Researcher: A lone glutamate lies among mostly nonpolar side chains at this site on FabZ, the 3-hydroxyacyl-[acyl-carrier-protein] dehydratase of Caldicellulosiruptor saccharolyticus.

The target is: MYDVTSILQILPHRYPFLLVDRIIEIEEGKKAKGIKNVTINEPFFQGHFPGNPVMPGVLIVEAMAQVGAVAILSKEEFKGKTPFFAGIDKVRFKKVVRPGDVLLIETELISLKGYIGKAKATAYVEGEVVCEGELLFAIK

The starting 87-residue minibinder is: GDDEEKKKKALEFLKKLLEQLKEFDEEYKDNDEESYQKAFKKLFKIFLFGEFLMMENGISAEDQFRFLMDLFPYDFEIQEAMIEANR

Folding the sequences together gives this model.
Amino acid sequence: MYDVTSILQILPHRYPFLLVDRIIEIEEGKKAKGIKNVTINEPFFQGHFPGNPVMPGVLIVEAMAQVGAVAILSKEEFKGKTPFFAGIDKVRFKKVVRPGDVLLIETELISLKGYIGKAKATAYVEGEVVCEGELLFAIK
Amino acid sequence: GDDEEKKKKALEFLKKLLEQLKEFDEEYKDNDEESYQKAFKKLFKIFLFGEFLMMENGISAEDQFRFLMDLFPYDFEIQEAMIEANR
């Protein structure tokens, strides 16, 4: 389990783009479960949208990538390296995410060939899938 | 100083990235899941490169949100369409 203080030592992301509050389960270099609390005071709800706050899909996917990055970078052989987000595939949004929701994010490494990796990611709210997809990254 | 010049150049480049959104309606004209996934992939690429530039050049949080706010209408439209297509 990693709290935000530990995550700050692993990820380079900072306000306003550090989107992972906690890692609750981790298998180093393979998979992780993380939490993002979605609150009314998130800066990306300024003007998005009046009377209808909805978390942007690009930020949901970014949060999924950050959970995966913690899983990869927690392994000693990758410590000090940076996974570069290279792309996405098969991304689907199934429900909107709003203030009051807690994202439970699961990521699992599918393959790693040389320095190119692919992970499967799924985000849940109250046990229901809100977003899923595949994340492509490079480790340098 | 050099930091202000670097920030100014990064902000100009971010504006050029956002110009890719001018023809974005054409990316999902077919109104099916495959076209929305393709459109979202392109939008996310713009977001990723913007994020990289902003982090590398120390762009203020306020300017970072301005960049994001220009993406958000397209993001919302695609997200809603995908949700409807998957029902």

How does it sit?

Modeller: Every structure and binding effect here is computed, not measured. Binder helix 3 crosses target V58, that glutamate (E62) and the strand around I88. Helix 4 runs from target F17 past P56 to F93. Each candidate is compared with the parent sequence, the best so far.

Researcher: What do the replacements L48N and M54E do?

Modeller: The candidate scores far below the parent sequence. These helix 3 residues originally cover target F85 and F17. With polar substitutes, which suit aromatic rings poorly, no reliable complex emerges.

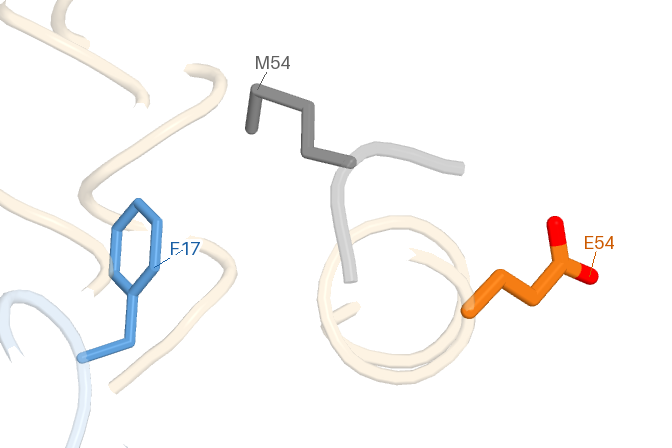
M54E overlaid on the parent pose near target F17, with the old side chain gray, the new orange and target residues blue. Dashes in these pictures mark polar contacts in a single prediction; the text counts only contacts that most of the models share.

Researcher: And F47N with F72D?

Modeller: It ranks far lower, and its placement is uncertain. In the parent, binder F47 meets target V58, L59 and E62, while binder F72 meets target F44, H48 and P56. Small polar groups probably cannot replace that nonpolar cover.

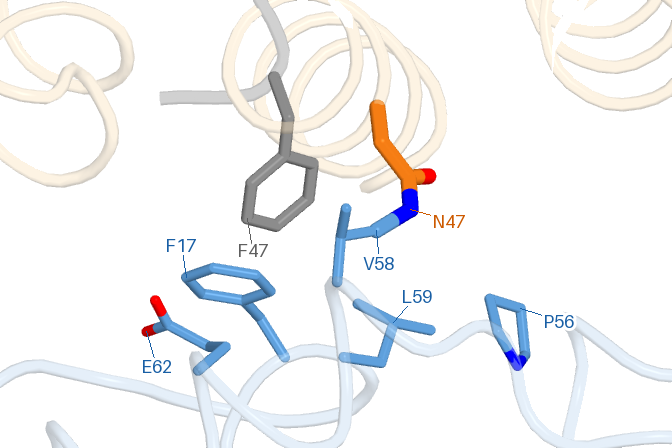
F47N beside target V58, L59 and E62.

Researcher: What about F65M and F76H, in helix 4?

Modeller: They are predicted to improve binding, and both enter the parent sequence. Methionine keeps the old contacts with target P16, P43 and F44. Histidine stays against target F49 but leaves V54, and binder M69 reaches target Q46. A flexible chain may fit more easily, though either replacement could be responsible.

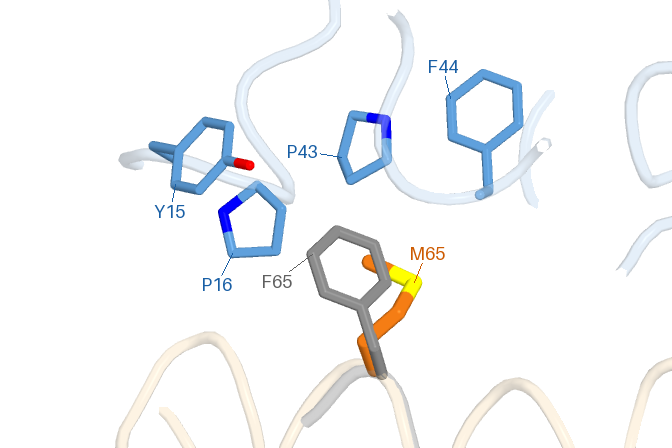
F65M beside target P16, P43 and F44.

Researcher: Q64I and M82F?

Modeller: This is a poorer predicted binder. Isoleucine still touches target F17, and phenylalanine adds target V91 to R92 and F93. The contacts do not explain the decline.

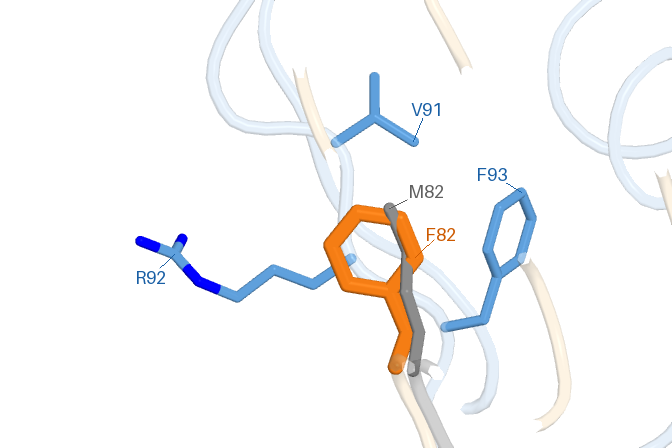
M82F beside target V91, R92 and F93.

Researcher: How do F40W and L68M fare?

Modeller: They score below the parent sequence. Binder F40, in helix 3, fills a nonpolar patch formed by target G57, V58, V61, I88, V91 and F93. Tryptophan loses I88, perhaps because its larger ring sits differently. Methionine retains leucine's contact with target F17.

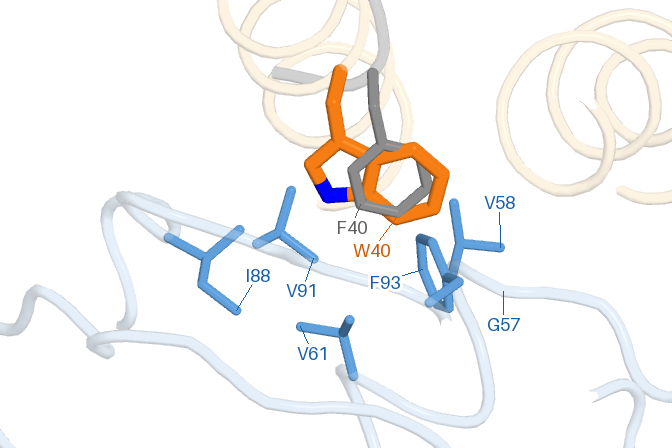
F40W beside target V58, I88 and F93.

Researcher: Take E33D, F40V and I83F.

Modeller: The candidate ranks lower. Aspartate preserves the salt bridge to target R92, and binder F83 keeps isoleucine's neighbours, target F93 through V96. The short valine reaches only V91 and F93 of its patch, a possible cost that is not isolated here.

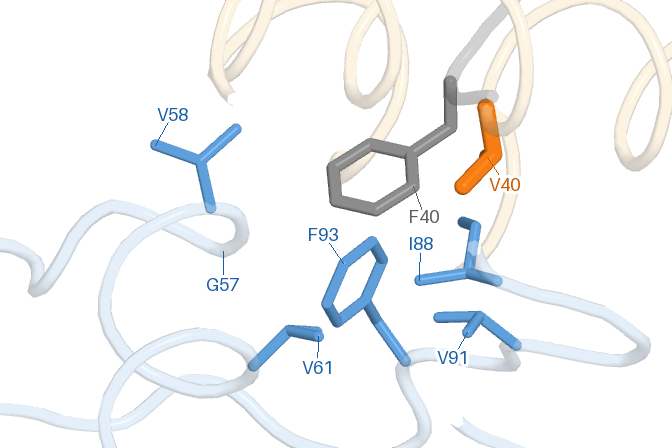
F40V beside target V58, V91 and F93.

Researcher: K41I with F44Y, in helix 3?

Modeller: That makes a better predicted binder, and the new parent sequence. Isoleucine gives up lysine's salt bridge to target D89 and only grazes the target. Tyrosine keeps target V58, V61 and I88, trades F85 for G87, and hydrogen-bonds to E62. Giving that carboxylate a partner may help, but the replacements arrive together.

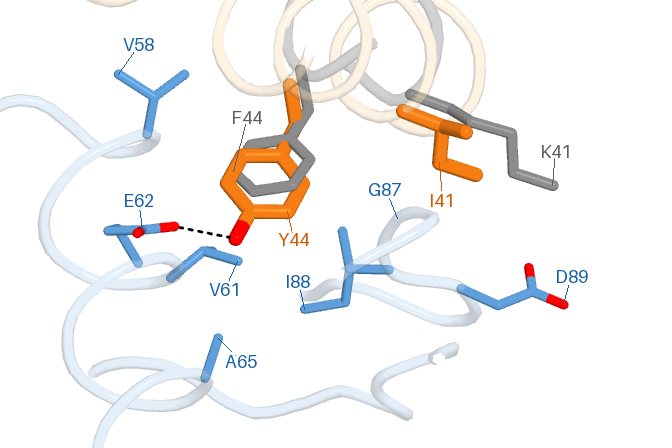
F44Y and K41I beside target E62, I88 and D89.

Researcher: What of K15N, Q37K and N86S?

Modeller: They are predicted to impair binding severely, leaving no dependable arrangement. In the parent, binder Q37 hydrogen-bonds to the target V91 backbone and binder N86 to target R92, while binder K15, in helix 1, makes no lasting contact. A new lysine near target K90 and R92 could be repelled.

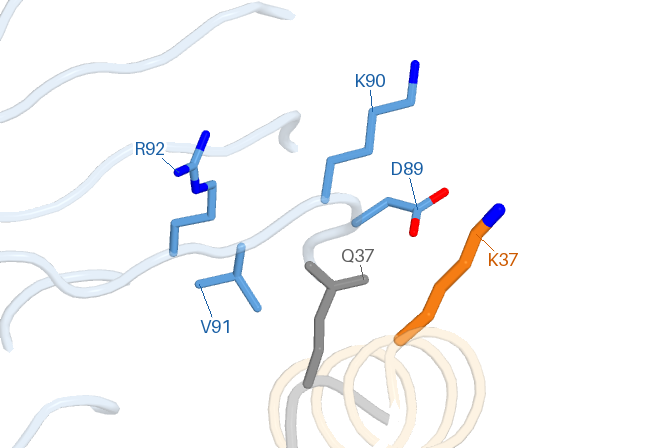
Q37K overlaid on the parent pose near target K90, V91 and R92.

Researcher: F40Q, A61S and L68I?

Modeller: The candidate ranks about level, so the parent sequence stays. Serine adds target P16 to Y15, and isoleucine keeps target F17 and L59. Glutamine touches only target V91 and F93, as valine does, so lost coverage at binder position 40 need not lower the ranking.

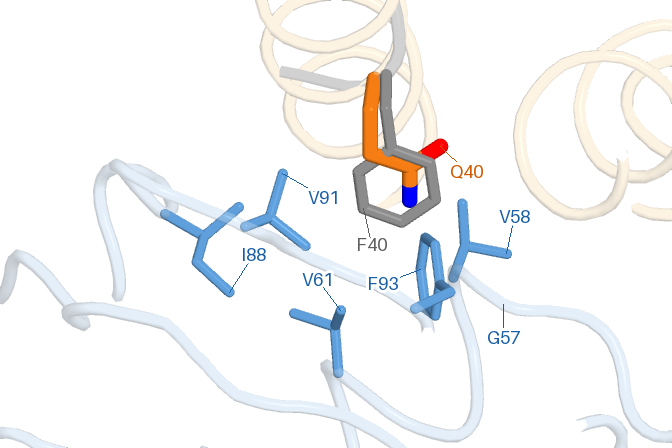
F40Q beside target V58, V91 and F93.

Researcher: And D75Y with I83V, in helix 4?

Modeller: It scores far below the parent sequence. Aspartate's hydrogen bonds to the backbone of target G57 and V58 disappear as tyrosine leans against V58, and binder Y44 loses target E62. The bulky ring may disturb the fit. Valine keeps isoleucine's partners but could also contribute.

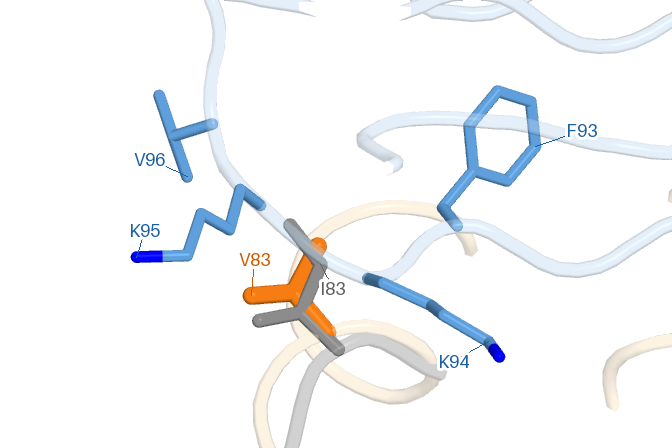
I83V beside target F93, K94, K95 and V96.

Researcher: What happens with L43E and A61Q?

Modeller: They give a much poorer predicted binder, with no trustworthy pose. The parent has binder L43 against target V58 and binder A61 against target Y15. Charge may be unwelcome at the former, or bulk at the latter.

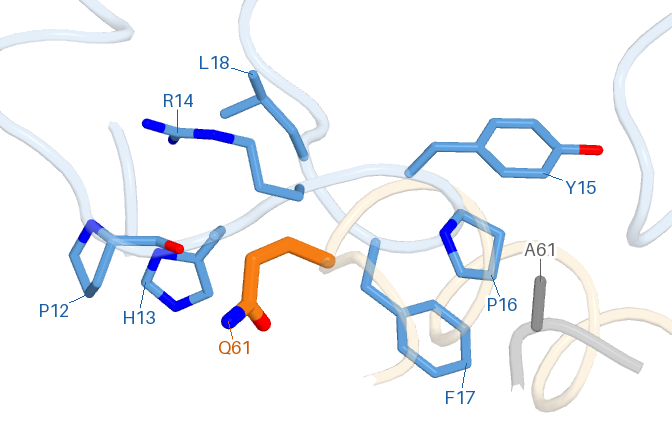
A61Q overlaid on the parent pose near target H13, Y15 and P16.

Researcher: L68I with D75T?

Modeller: Predicted binding is essentially unchanged, and neither is kept. Isoleucine holds target F17 but loses L59. Threonine retains target P56 without aspartate's backbone hydrogen bonds, while binder Q79 gains one to target G57. Aspartate's bonds therefore seem replaceable.

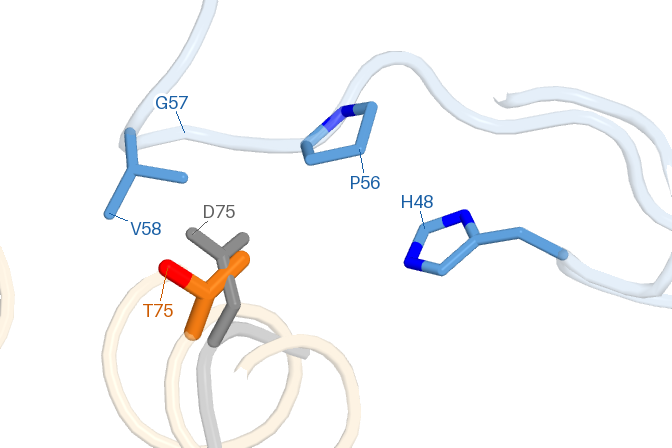
D75T beside target P56, G57 and V58.

Researcher: How about E33K, F47T and Q64R?

Modeller: This candidate ranks far lower. Reversing the charge breaks the salt bridge to target R92. Threonine keeps only target V58, abandoning F17, L59 and E62, and arginine leaves target P16 and F17. Any of these losses could matter.

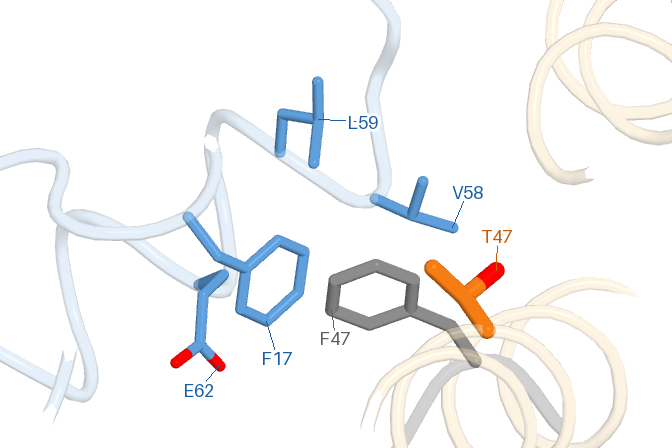
F47T beside target F17, V58, L59 and E62.

Researcher: F40Y and H76W?

Modeller: They score below the parent sequence. Tyrosine hydrogen-bonds to the target V58 backbone but keeps only V91 and F93 of phenylalanine's nonpolar contacts. Tryptophan extends beyond target F49 to V54 and V96. Binder L43, Y44 and D75 lose contacts, suggesting that the larger rings shift the fit.

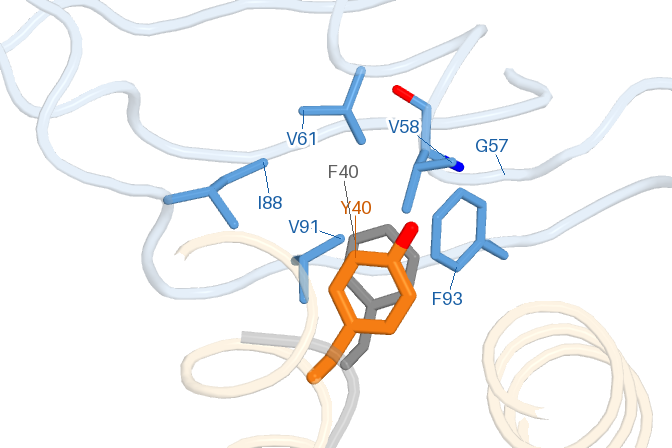
F40Y beside target V58, V91 and F93.

Researcher: What about F52K and M69P?

Modeller: The pair is predicted to impair binding greatly, and the pose is unresolved. Lysine removes a ring that rests on target F84. Binder M69 only brushes target G47, but proline there probably distorts helix 4.

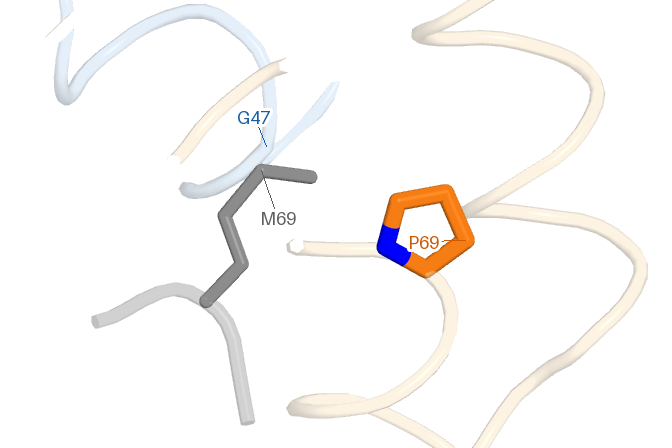
M69P overlaid on the parent pose near target G47.

Researcher: F72I with M82A?

Modeller: It scores about the same, and is not carried forward. Isoleucine keeps target H48, F49 and P56 but leaves G47 and F44, the latter picked up by binder M69. Alanine leaves target V91 and R92 and just skims F93. Neither large side chain appears essential.

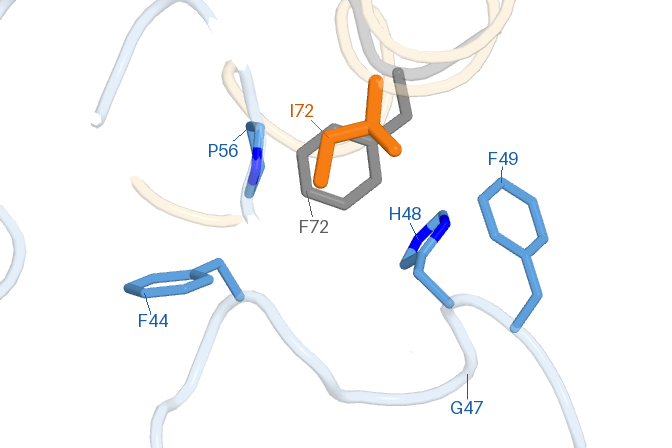
F72I beside target F44, H48, F49 and P56.

Researcher: And Y44F, M65I and F72M?

Modeller: The candidate ranks higher and becomes the parent sequence. Binder F44 keeps tyrosine's neighbours without the hydrogen bond to target E62, so that bond looks dispensable. Isoleucine exchanges target F44 for F17. Methionine narrows its contacts to target H48 and P56, while binder M69 covers target F44. Helix 4 may settle better, but no single replacement earns the credit.

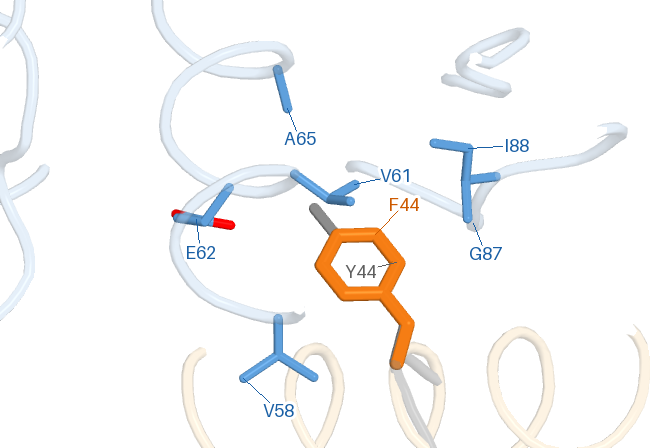
Y44F beside target V58, V61, E62 and I88.

Researcher: What do I65M, M72F and I83V do?

Modeller: They score far below the parent sequence. Binder positions 65 and 72 regain target F44, while 65 loses target F17 and binder A61 and Q64 lose target P16. Valine again keeps isoleucine's partners. Both candidates containing it fall sharply, which casts suspicion without isolating it.

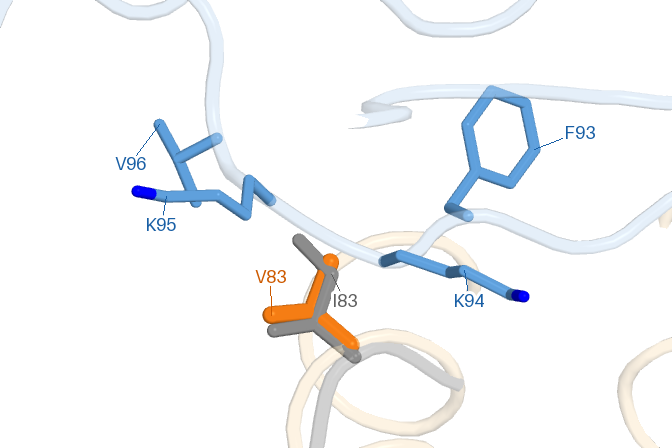
I83V beside target F93, K94, K95 and V96.

Researcher: M72F with M82L?

Modeller: This is a far poorer predicted binder, with no credible placement. In the parent, these methionines touch target H48 and P56, and target V91 through F93, respectively. Their flexibility may matter here, although earlier parents accommodate binder F72, so context seems important.

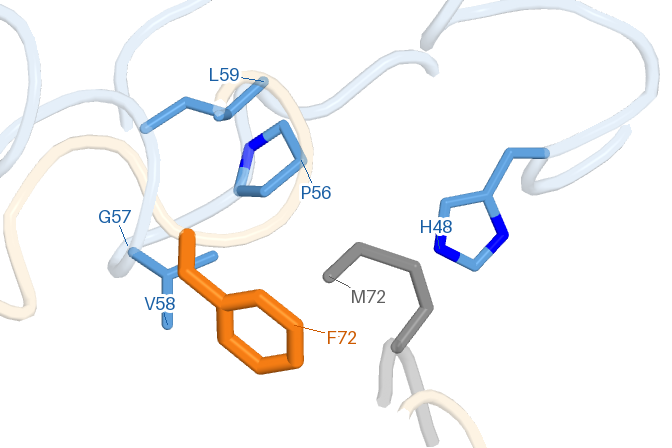
M72F overlaid on the parent pose near target H48 and P56.

Researcher: Which design comes out best?

Modeller: The one combining K41I, F65I, F72M and F76H, with binder position 44 back to phenylalanine. It ranks far above the start and has a confidently predicted interface.

Its sequence is: GDDEEKKKKALEFLKKLLEQLKEFDEEYKDNDEESYQKAFIKLFKIFLFGEFLMMENGISAEDQIRFLMDLMPYDHEIQEAMIEANR

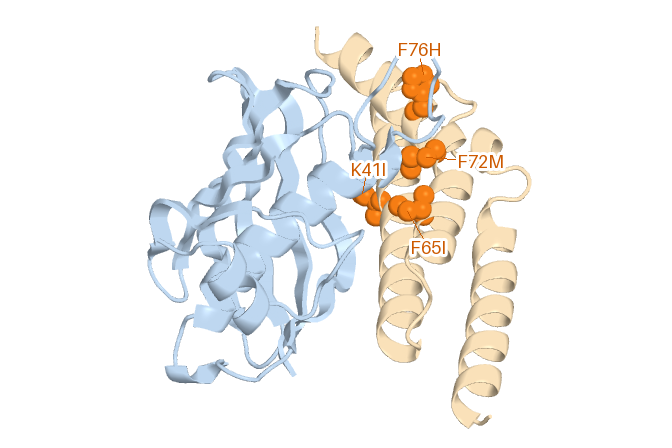
The final complex, with the target pale blue, the binder pale orange and side chains differing from the start as orange spheres.

Researcher: What does this target want from a binder?

Modeller: The predictions favor a nonpolar helix 3 face, with rings at binder positions 40, 44 and 47 around target V58, leucines at 43 and 48, and F52 against target F84. Glutamine is tolerated at 40 in one combination. Along helix 4, they favor moderately sized nonpolar residues at 65, 68 and 72, histidine at 76, and isoleucine at 83 beside target F93. The favored polar contacts are binder E33 with target R92, and binder Q37, D75 and Q79 with the target backbone, though threonine can serve at 75.

They disfavor most polar substitutions on the nonpolar face, enlarged rings at 40, tyrosine at 75, valine at 83, added positive charge near target R92 and proline within helix 4. Because every candidate combines replacements, each of these preferences remains an inference.